The target is a DUF2524 family protein from Companilactobacillus, possibly a single domain of it.

Target sequence: MIVNEDVLAISRAVDQLSKVSEEIGRTTEQIENVEEEQYLATLQGIDDPTYQYQIDNLRCHRDDLDIDKSKARTDVYEKFEHYYS

Starting minibinder: SSSKKREKAIKKAIKEILKVVVEAIKNGEDDLGEIAREALKDMKSSGLFDADSAESPVEEKIDLYAKFLKKGKEKGVSKEKAIEIILEFIELLN

Modelled complex:
């Protein structure tokens, strides 16, 4: 079966948005894990600034992914509009 | 290997849900998003679907397909054309 080029473009855009959403989820889990490690270390009297450095870097990465998600979502809806135009 | 198994399960789940949507259109059903969500719930409850690793990508993609089809209905796309489009999405998952 030959698939319409516009249908293929929509499928690819949907897949890209899903991939970015999953990356955000993985990054959020990484932040939560490091935050837990930081908290447990604090209970033991350990103040290791490396934890906060890692958290800040992961949050910056997630901020970049949030931008990528917004662009990917826009791309999906632009392709929806193109198909019906 | 585990990643490829997950990807295959996601594709299979989406394909099965889209087949349910095709039958719903043939039967004159209007709320395709609700039908797709119920099909997902049925798959999860029956144990045919690994809920921990694959549910979120399936749900997100099905929601987007449902929005696409709703927009088509608003633009006057016939049910026959909607079925044709869904069958093309299913083919891409093969």
């Amino acid at each position: 079966m030959i698939v319409n080029e516009d249908v293929l473009a929509i499928s690819r855009a949907v897949d890209q948005l899903s991939k970015v959403s999953e990356e955000i989820g993985r990054t959020t889990e990484q932040i939560e894990n490091v935050e837990e490690e930081q908290y447990l270390a604090t209970l033991q009297g350990i103040d290791d600034p490396t934890y906060q450095y890692q958290i800040d870097n992961l949050r910056c990465h997630r901020d970049d992914l949030d931008i990528d998600k917004s662009k990917a979502r826009t791309d999906v809806y632009e392709k929806f509009e193109h198909y019906y135009s | 290997s585990s990643s490829k198994k997950r990807e295959k399960a996601i594709k299979k789940a989406i394909k099965e849900i889209l087949k349910v949507v095709v039958e719903a259109i043939k039967n004159g059903e209007d709320d395709l998003g609700e039908i797709a969500r119920e099909a997902l719930k049925d798959m999860k409850s029956s144990g045919l679907f690994d809920a921990d690793s694959a549910e979120s990508p399936v749900e997100e993609k099905i929601d987007l397909y449902a929005k696409f089809l709703k927009k088509g209905k608003e633009k006057g796309v016939s049910k026959e054309k909607a079925i044709e489009i869904i069958l093309e999405f299913i083919e891409l998952l093969n």

Every structure and binding outcome here comes from computation, not experiment.

Problem. Relative to the starting binder, our first reference, would K61H, F68L and F89L be expected to raise or lower binding?

Solution. Lower it sharply, most likely; no reliable complex emerges. In the reference's helix 3, Lys61 forms a salt bridge with target Asp15, and Phe68 nestles against target Ile10, Phe80, Tyr83 and Tyr84. Helix 4's Phe89 meets target Val7, Ile10 and Ser11. Lost charge or aromatic bulk could be responsible.

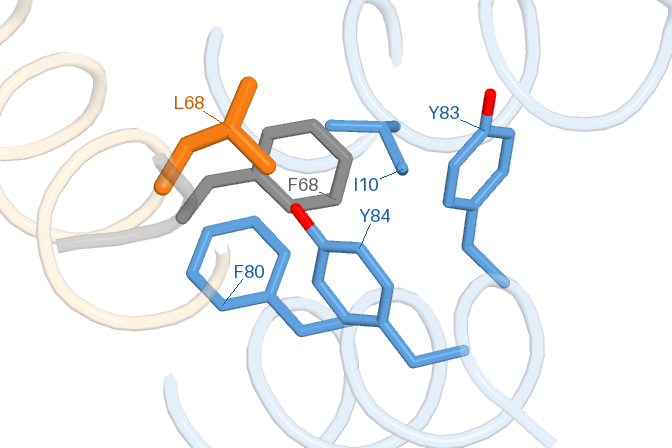
F68L overlaid on the reference pose near Ile10, Phe80, Tyr83 and Tyr84, with old side chain gray, new orange and target residues blue. The close-ups each come from a single predicted structure, whose polar contacts are dashed; the text follows the consensus of the predictions, so the two can differ.

Problem. Do P57A, K61Y and K67P strengthen predicted binding?

Solution. No, it gets much weaker, and the pose is uncertain. Binder Pro57 rests on target Glu22, while Lys67 only grazes target Tyr77. Tyrosine cannot reproduce Lys61's salt bridge, and proline may distort helix 3.

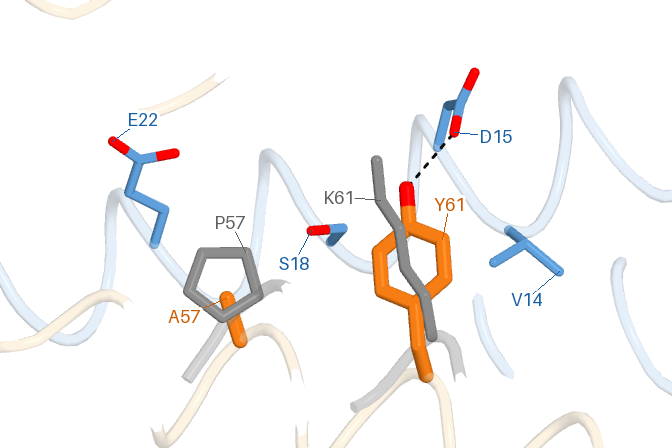
K61Y and P57A beside target Val14, Asp15, Ser18 and Glu22.

Problem. What do F68L, K75L and L92K do to binding?

Solution. They are predicted to weaken it greatly, leaving no dependable placement. Besides shrinking Phe68, they replace binder Lys75, which leans on target Tyr84, and put a charge where Leu92 touches the target's nonpolar Val3, Val7 and Leu8.

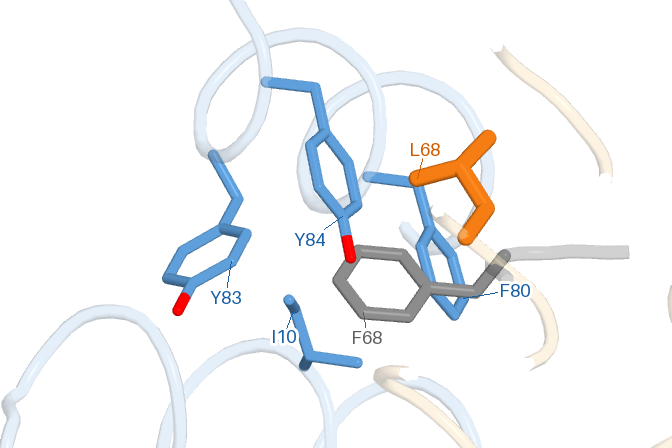
F68L beside target Ile10, Phe80, Tyr83 and Tyr84.

Problem. Would R6E and K67N be expected to raise or lower binding?

Solution. Lower it, most likely. Binder Asn67 gains a hydrogen bond to target Tyr77, but reversing the charge at Arg6, in helix 1, removes its salt bridge to target Glu22. Binder Glu88 also loses its bond to target Asn4's backbone. The losses apparently outweigh the gain.

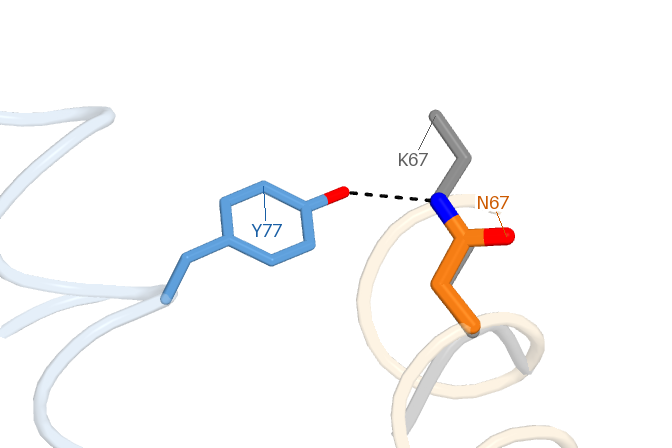
K67N beside target Tyr77.

Problem. Do F68Q, I85A and E88D strengthen modelled binding?

Solution. No, it falls steeply, with no trustworthy pose. Glutamine brings a polar group to Phe68's hydrophobic patch. In helix 4, the shorter replacements may not reach target Tyr83, which Ile85 touches, or Val3 and Val7, which Glu88 touches.

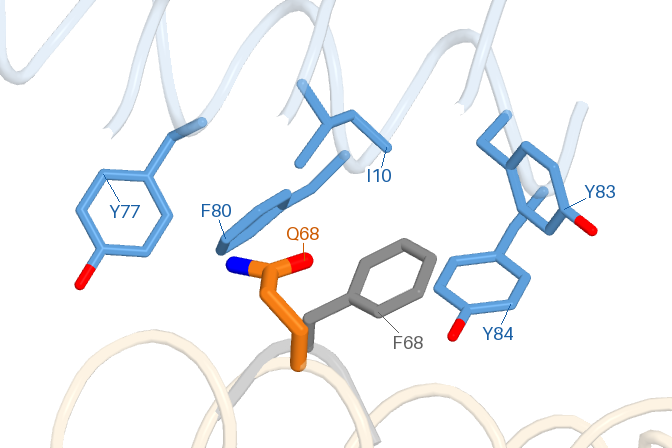
F68Q overlaid on the reference pose near target Ile10, Phe80, Tyr83 and Tyr84.

Problem. What do R6H, V77R and E88T do to binding?

Solution. They are predicted to weaken it. Binder His6 trades the salt bridge with target Glu22 for a hydrogen bond. Loop residue Arg77 only brushes target Tyr84, where valine packed. Thr88 keeps target Val7 but loses Val3 and Asn4. Each change thins the interface.

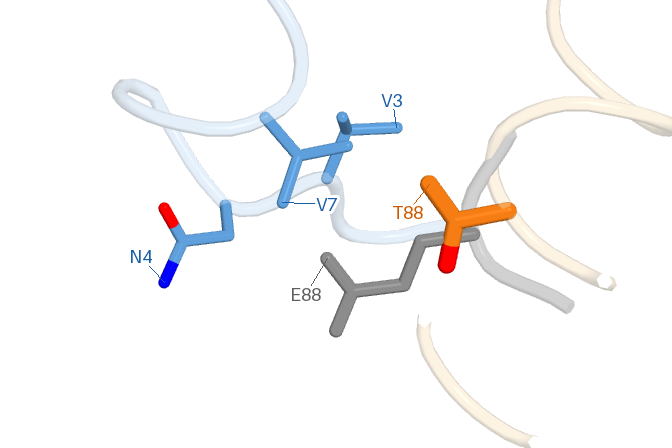
E88T beside target Val3, Asn4 and Val7.

Problem. Would R6G and L64I be expected to raise or lower binding?

Solution. Lower it greatly, most likely, with placement unresolved. Glycine deletes Arg6's salt bridge. Binder Leu64, in helix 3, sits against target Val14 and Leu17, and isoleucine's branching near the backbone may fit less well.

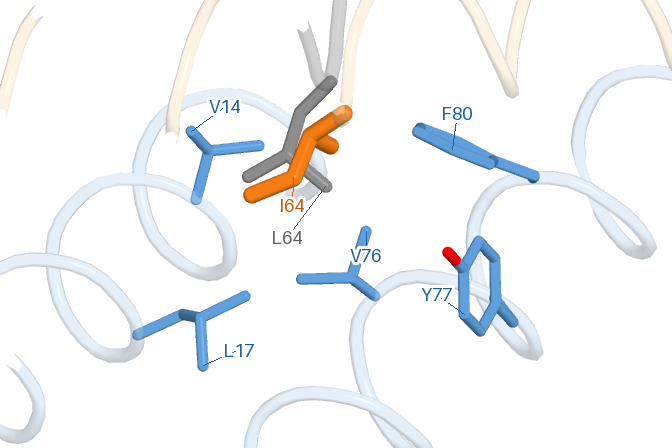
L64I beside target Val14, Leu17, Tyr77 and Phe80.

Problem. Do K71M, V77I and L92S strengthen predicted binding?

Solution. Yes, and this candidate becomes the reference. In helix 3, Met71 gives up lysine's salt bridge with target Glu81 but adds Phe80 to its packing on Glu81 and Tyr84, as suits a flexible nonpolar chain. Binder Ile77 keeps the Tyr84 contact. Ser92 exchanges leucine's hydrophobic contacts for a hydrogen bond to target Ser11. No single mutation can be credited.

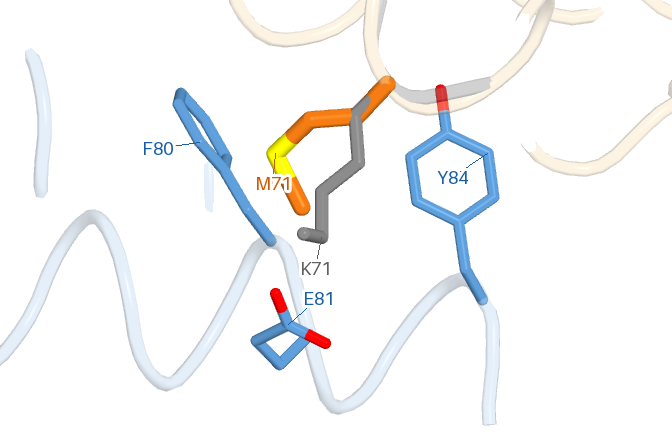
K71M beside target Phe80, Glu81 and Tyr84.

Problem. What do P57Q and A82V do to binding?

Solution. Nothing notable; predicted binding holds steady, so the reference stays. Binder Gln57 adds hydrogen bonds to target Ser18 and Glu22, but Arg6 now lies near target Arg26, a repulsion that may offset them. Neither alanine nor valine at binder position 82 steadily touches the target.

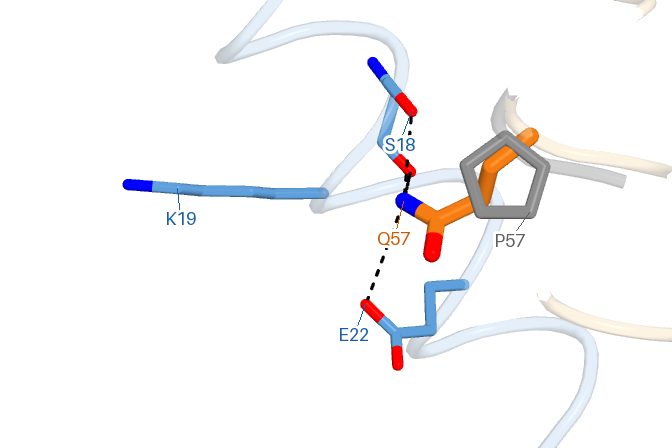
P57Q beside target Ser18, Lys19 and Glu22.

Problem. Would I85L and F89L be expected to raise or lower binding?

Solution. Raise it, most likely, and both carry into the new reference. Binder Leu85 still touches target Tyr83, Leu89 keeps target Val7 but loses Ile10, and Glu88 loses target Met1 and Asn4. These contacts do not explain the gain, though leucine's preference for helices might help. F89L is evidently tolerable here, which casts suspicion on its earlier companions, K61H and F68L.

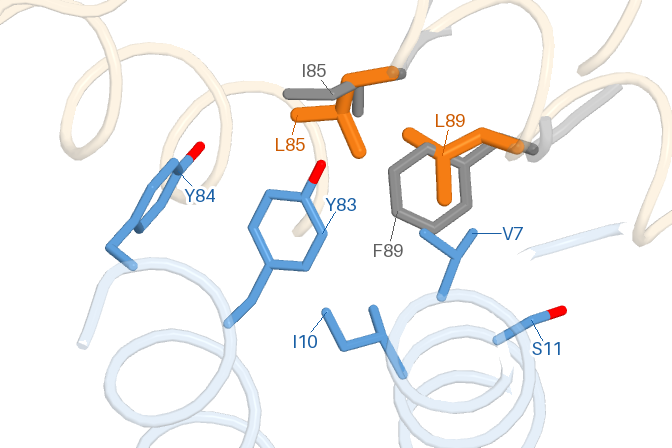
F89L and I85L beside target Val7, Ile10, Tyr83 and Tyr84.

Problem. Do P57K, K67R and E88I strengthen computed binding?

Solution. No, it gets far weaker. Binder Lys57 gains a salt bridge to target Glu22, and Ile88 touches target Asn4 as well as Val7. Arg67 behaves like the reference lysine, bonding to target Tyr77 near the like-charged Arg73. Elsewhere, binder Leu64 loses Tyr77 and Glu91 loses Val3, which hardly explains so large a drop.

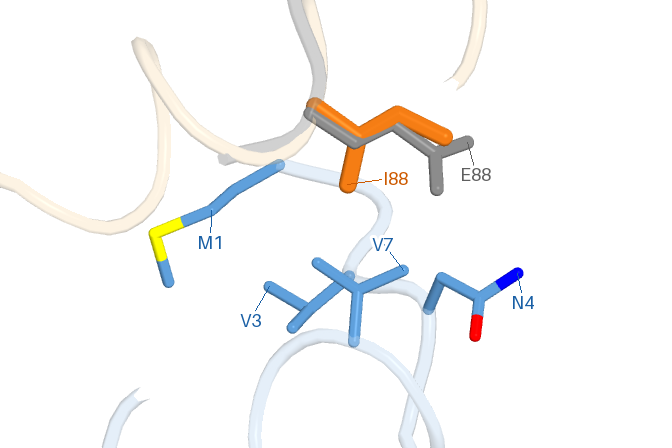
E88I beside target Met1, Val3, Asn4 and Val7.

Problem. What do I77F and S92N do to binding?

Solution. They are predicted to weaken it severely. Binder Phe77 still meets target Tyr84, but Asn92 loses serine's hydrogen bond to target Ser11 and only skims the surface. Binder Glu88 bonds to target Asn4, while Glu91 lets go of Met1 and Val3. The larger side chains may unseat helix 4.

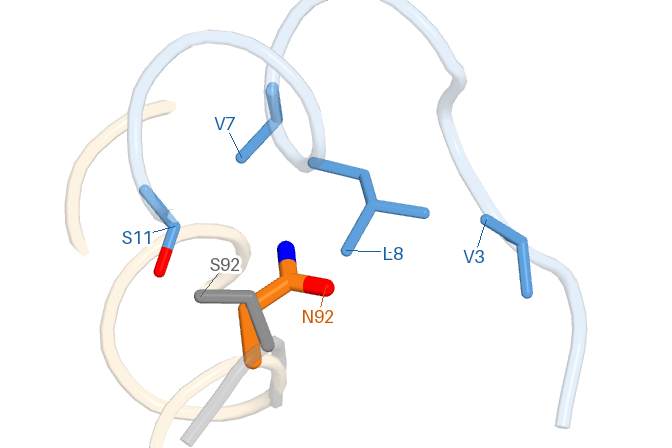
S92N beside target Val3, Val7, Leu8 and Ser11.

Problem. Would E60T, L69E and E91D be expected to raise or lower binding?

Solution. Lower it sharply, most likely, with no convincing complex. Shorter side chains may miss target Ser21, which binder Glu60 bonds to, and Met1 and Val3, which Glu91 touches. Binder Leu69 scarcely meets the target, so a charge there might instead disturb the binder's fold.

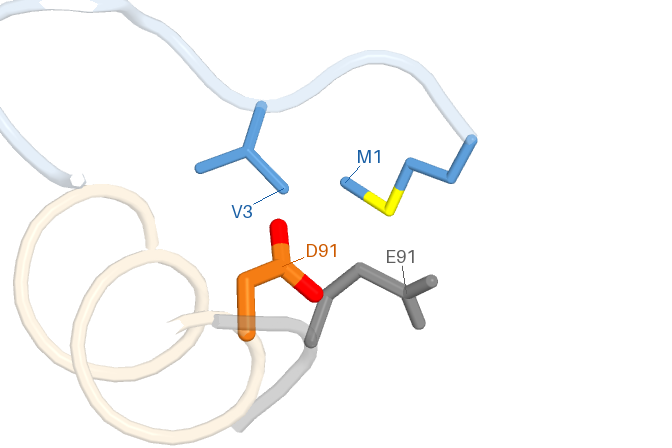
E91D overlaid on the reference pose near target Met1 and Val3.

Problem. Do Y65F and L69Q strengthen predicted binding?

Solution. No, it gets much weaker, and the pose is unreliable. Binder Tyr65, in helix 3, lies against target Val14, as phenylalanine presumably could. The contacts offer little explanation; Tyr65's hydroxyl or Leu69's nonpolar bulk may support the fold.

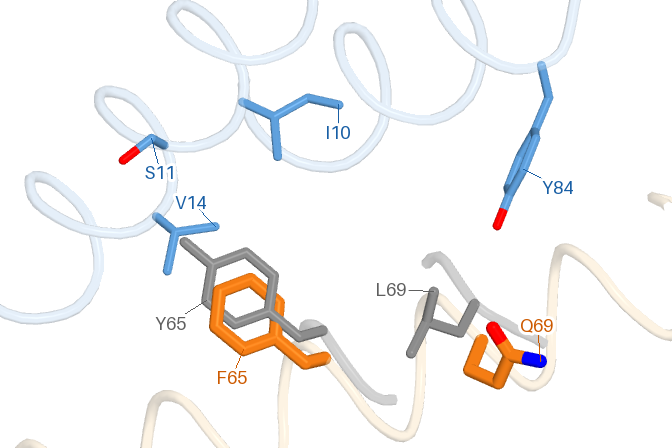
Y65F and L69Q with target Ile10, Ser11, Val14 and Tyr84.

Problem. What do K61Q and F68E do to binding?

Solution. They are predicted to weaken it drastically, leaving no settled pose. Neutral glutamine cannot form Lys61's salt bridge to target Asp15, and glutamate at binder position 68 would face aromatic rings, where burying charge is costly.

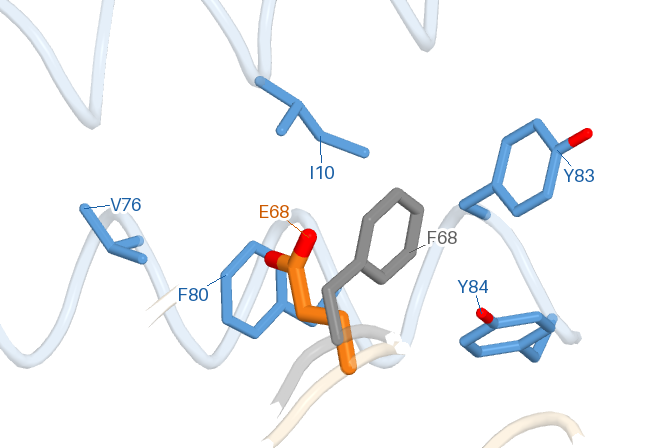
F68E overlaid on the reference pose near target Ile10, Phe80, Tyr83 and Tyr84.

Problem. Would M71Y, K75M and L85I be expected to raise or lower binding?

Solution. Lower it greatly, most likely, with placement in doubt. In this reference, binder Lys75 supplies the salt bridge to target Glu81, which methionine cannot. Rigid tyrosine may crowd Met71's site, and L85I reverses an adopted mutation beside target Tyr83.

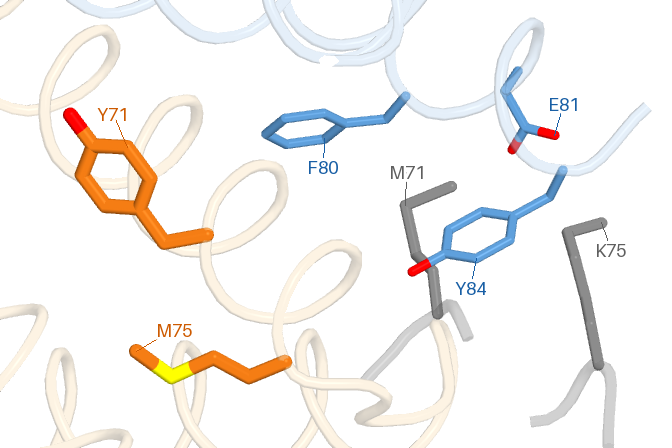
M71Y and K75M overlaid on the reference pose near target Phe80, Glu81 and Tyr84.

Problem. Do Y65L, L85M and L89G strengthen modelled binding?

Solution. No, it drops steeply, without a credible pose. The mutations alter the binder's packing on target Val14, Tyr83 and Val7, respectively. Glycine is a plausible culprit, since it removes a side chain and tends to loosen helices.

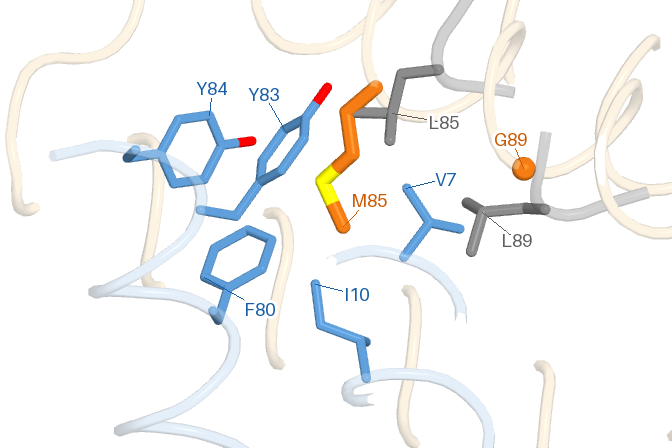
L85M and L89G beside target Val7, Ile10, Phe80 and Tyr83.

Problem. What do K67P and F68E do to binding?

Solution. They are predicted to weaken it greatly, and no firm pose emerges. Proline removes binder Lys67's hydrogen bond to target Tyr77 and may kink helix 3, while the adjacent glutamate puts charge against a hydrophobic patch.

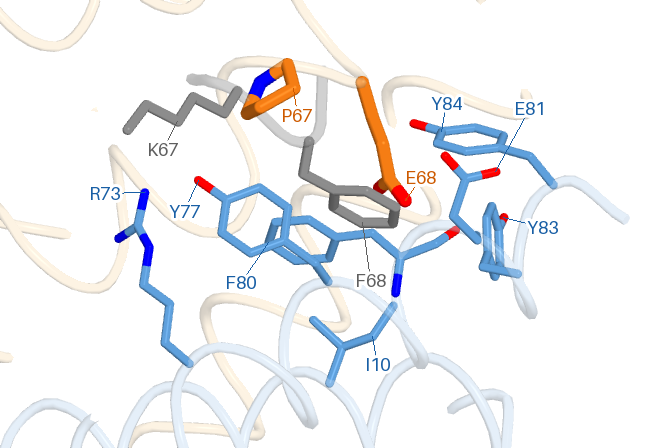
F68E and K67P overlaid on the reference pose near target Ile10, Tyr77, Phe80, Tyr83 and Tyr84.

The best design carries K71M, V77I, I85L, F89L and L92S. It has a confidently modelled interface and is predicted to bind better than the start.

Final sequence: SSSKKREKAIKKAIKEILKVVVEAIKNGEDDLGEIAREALKDMKSSGLFDADSAESPVEEKIDLYAKFLKMGKEKGISKEKAIELILELIESLN

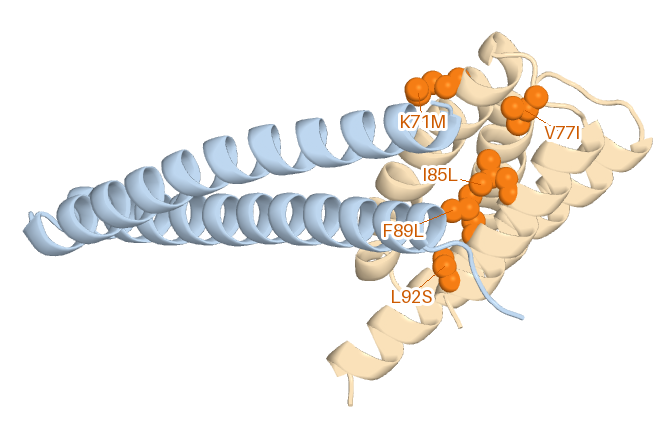
The final complex, with target pale blue, binder pale orange and changed side chains as orange spheres.

The predictions favor a hydrophobic interface built on binder helices 3 and 4. Phe68 covers target Ile10, Phe80, Tyr83 and Tyr84, flanked by Met71 and the loop's Ile77. Leu64 and Tyr65 cover target Val14, while Leu85 and Leu89 meet target Tyr83 and Val7.

Around this core, they favor positive binder residues opposite the target's acids: Arg6 with Glu22, Lys61 with Asp15 and Lys75 with Glu81. Binder Glu60 and the small Ser92 supply hydrogen bonds to target Ser21 and Ser11, and the long Glu88 and Glu91 reach the target's N-terminal region.

They disfavor replacing Phe68, removing those positive charges, making Leu69 polar, or putting proline or glycine into the helices. Because mutations always came in groups, these single-position preferences remain inferences, and extra polar contacts alone do not guarantee better predicted binding.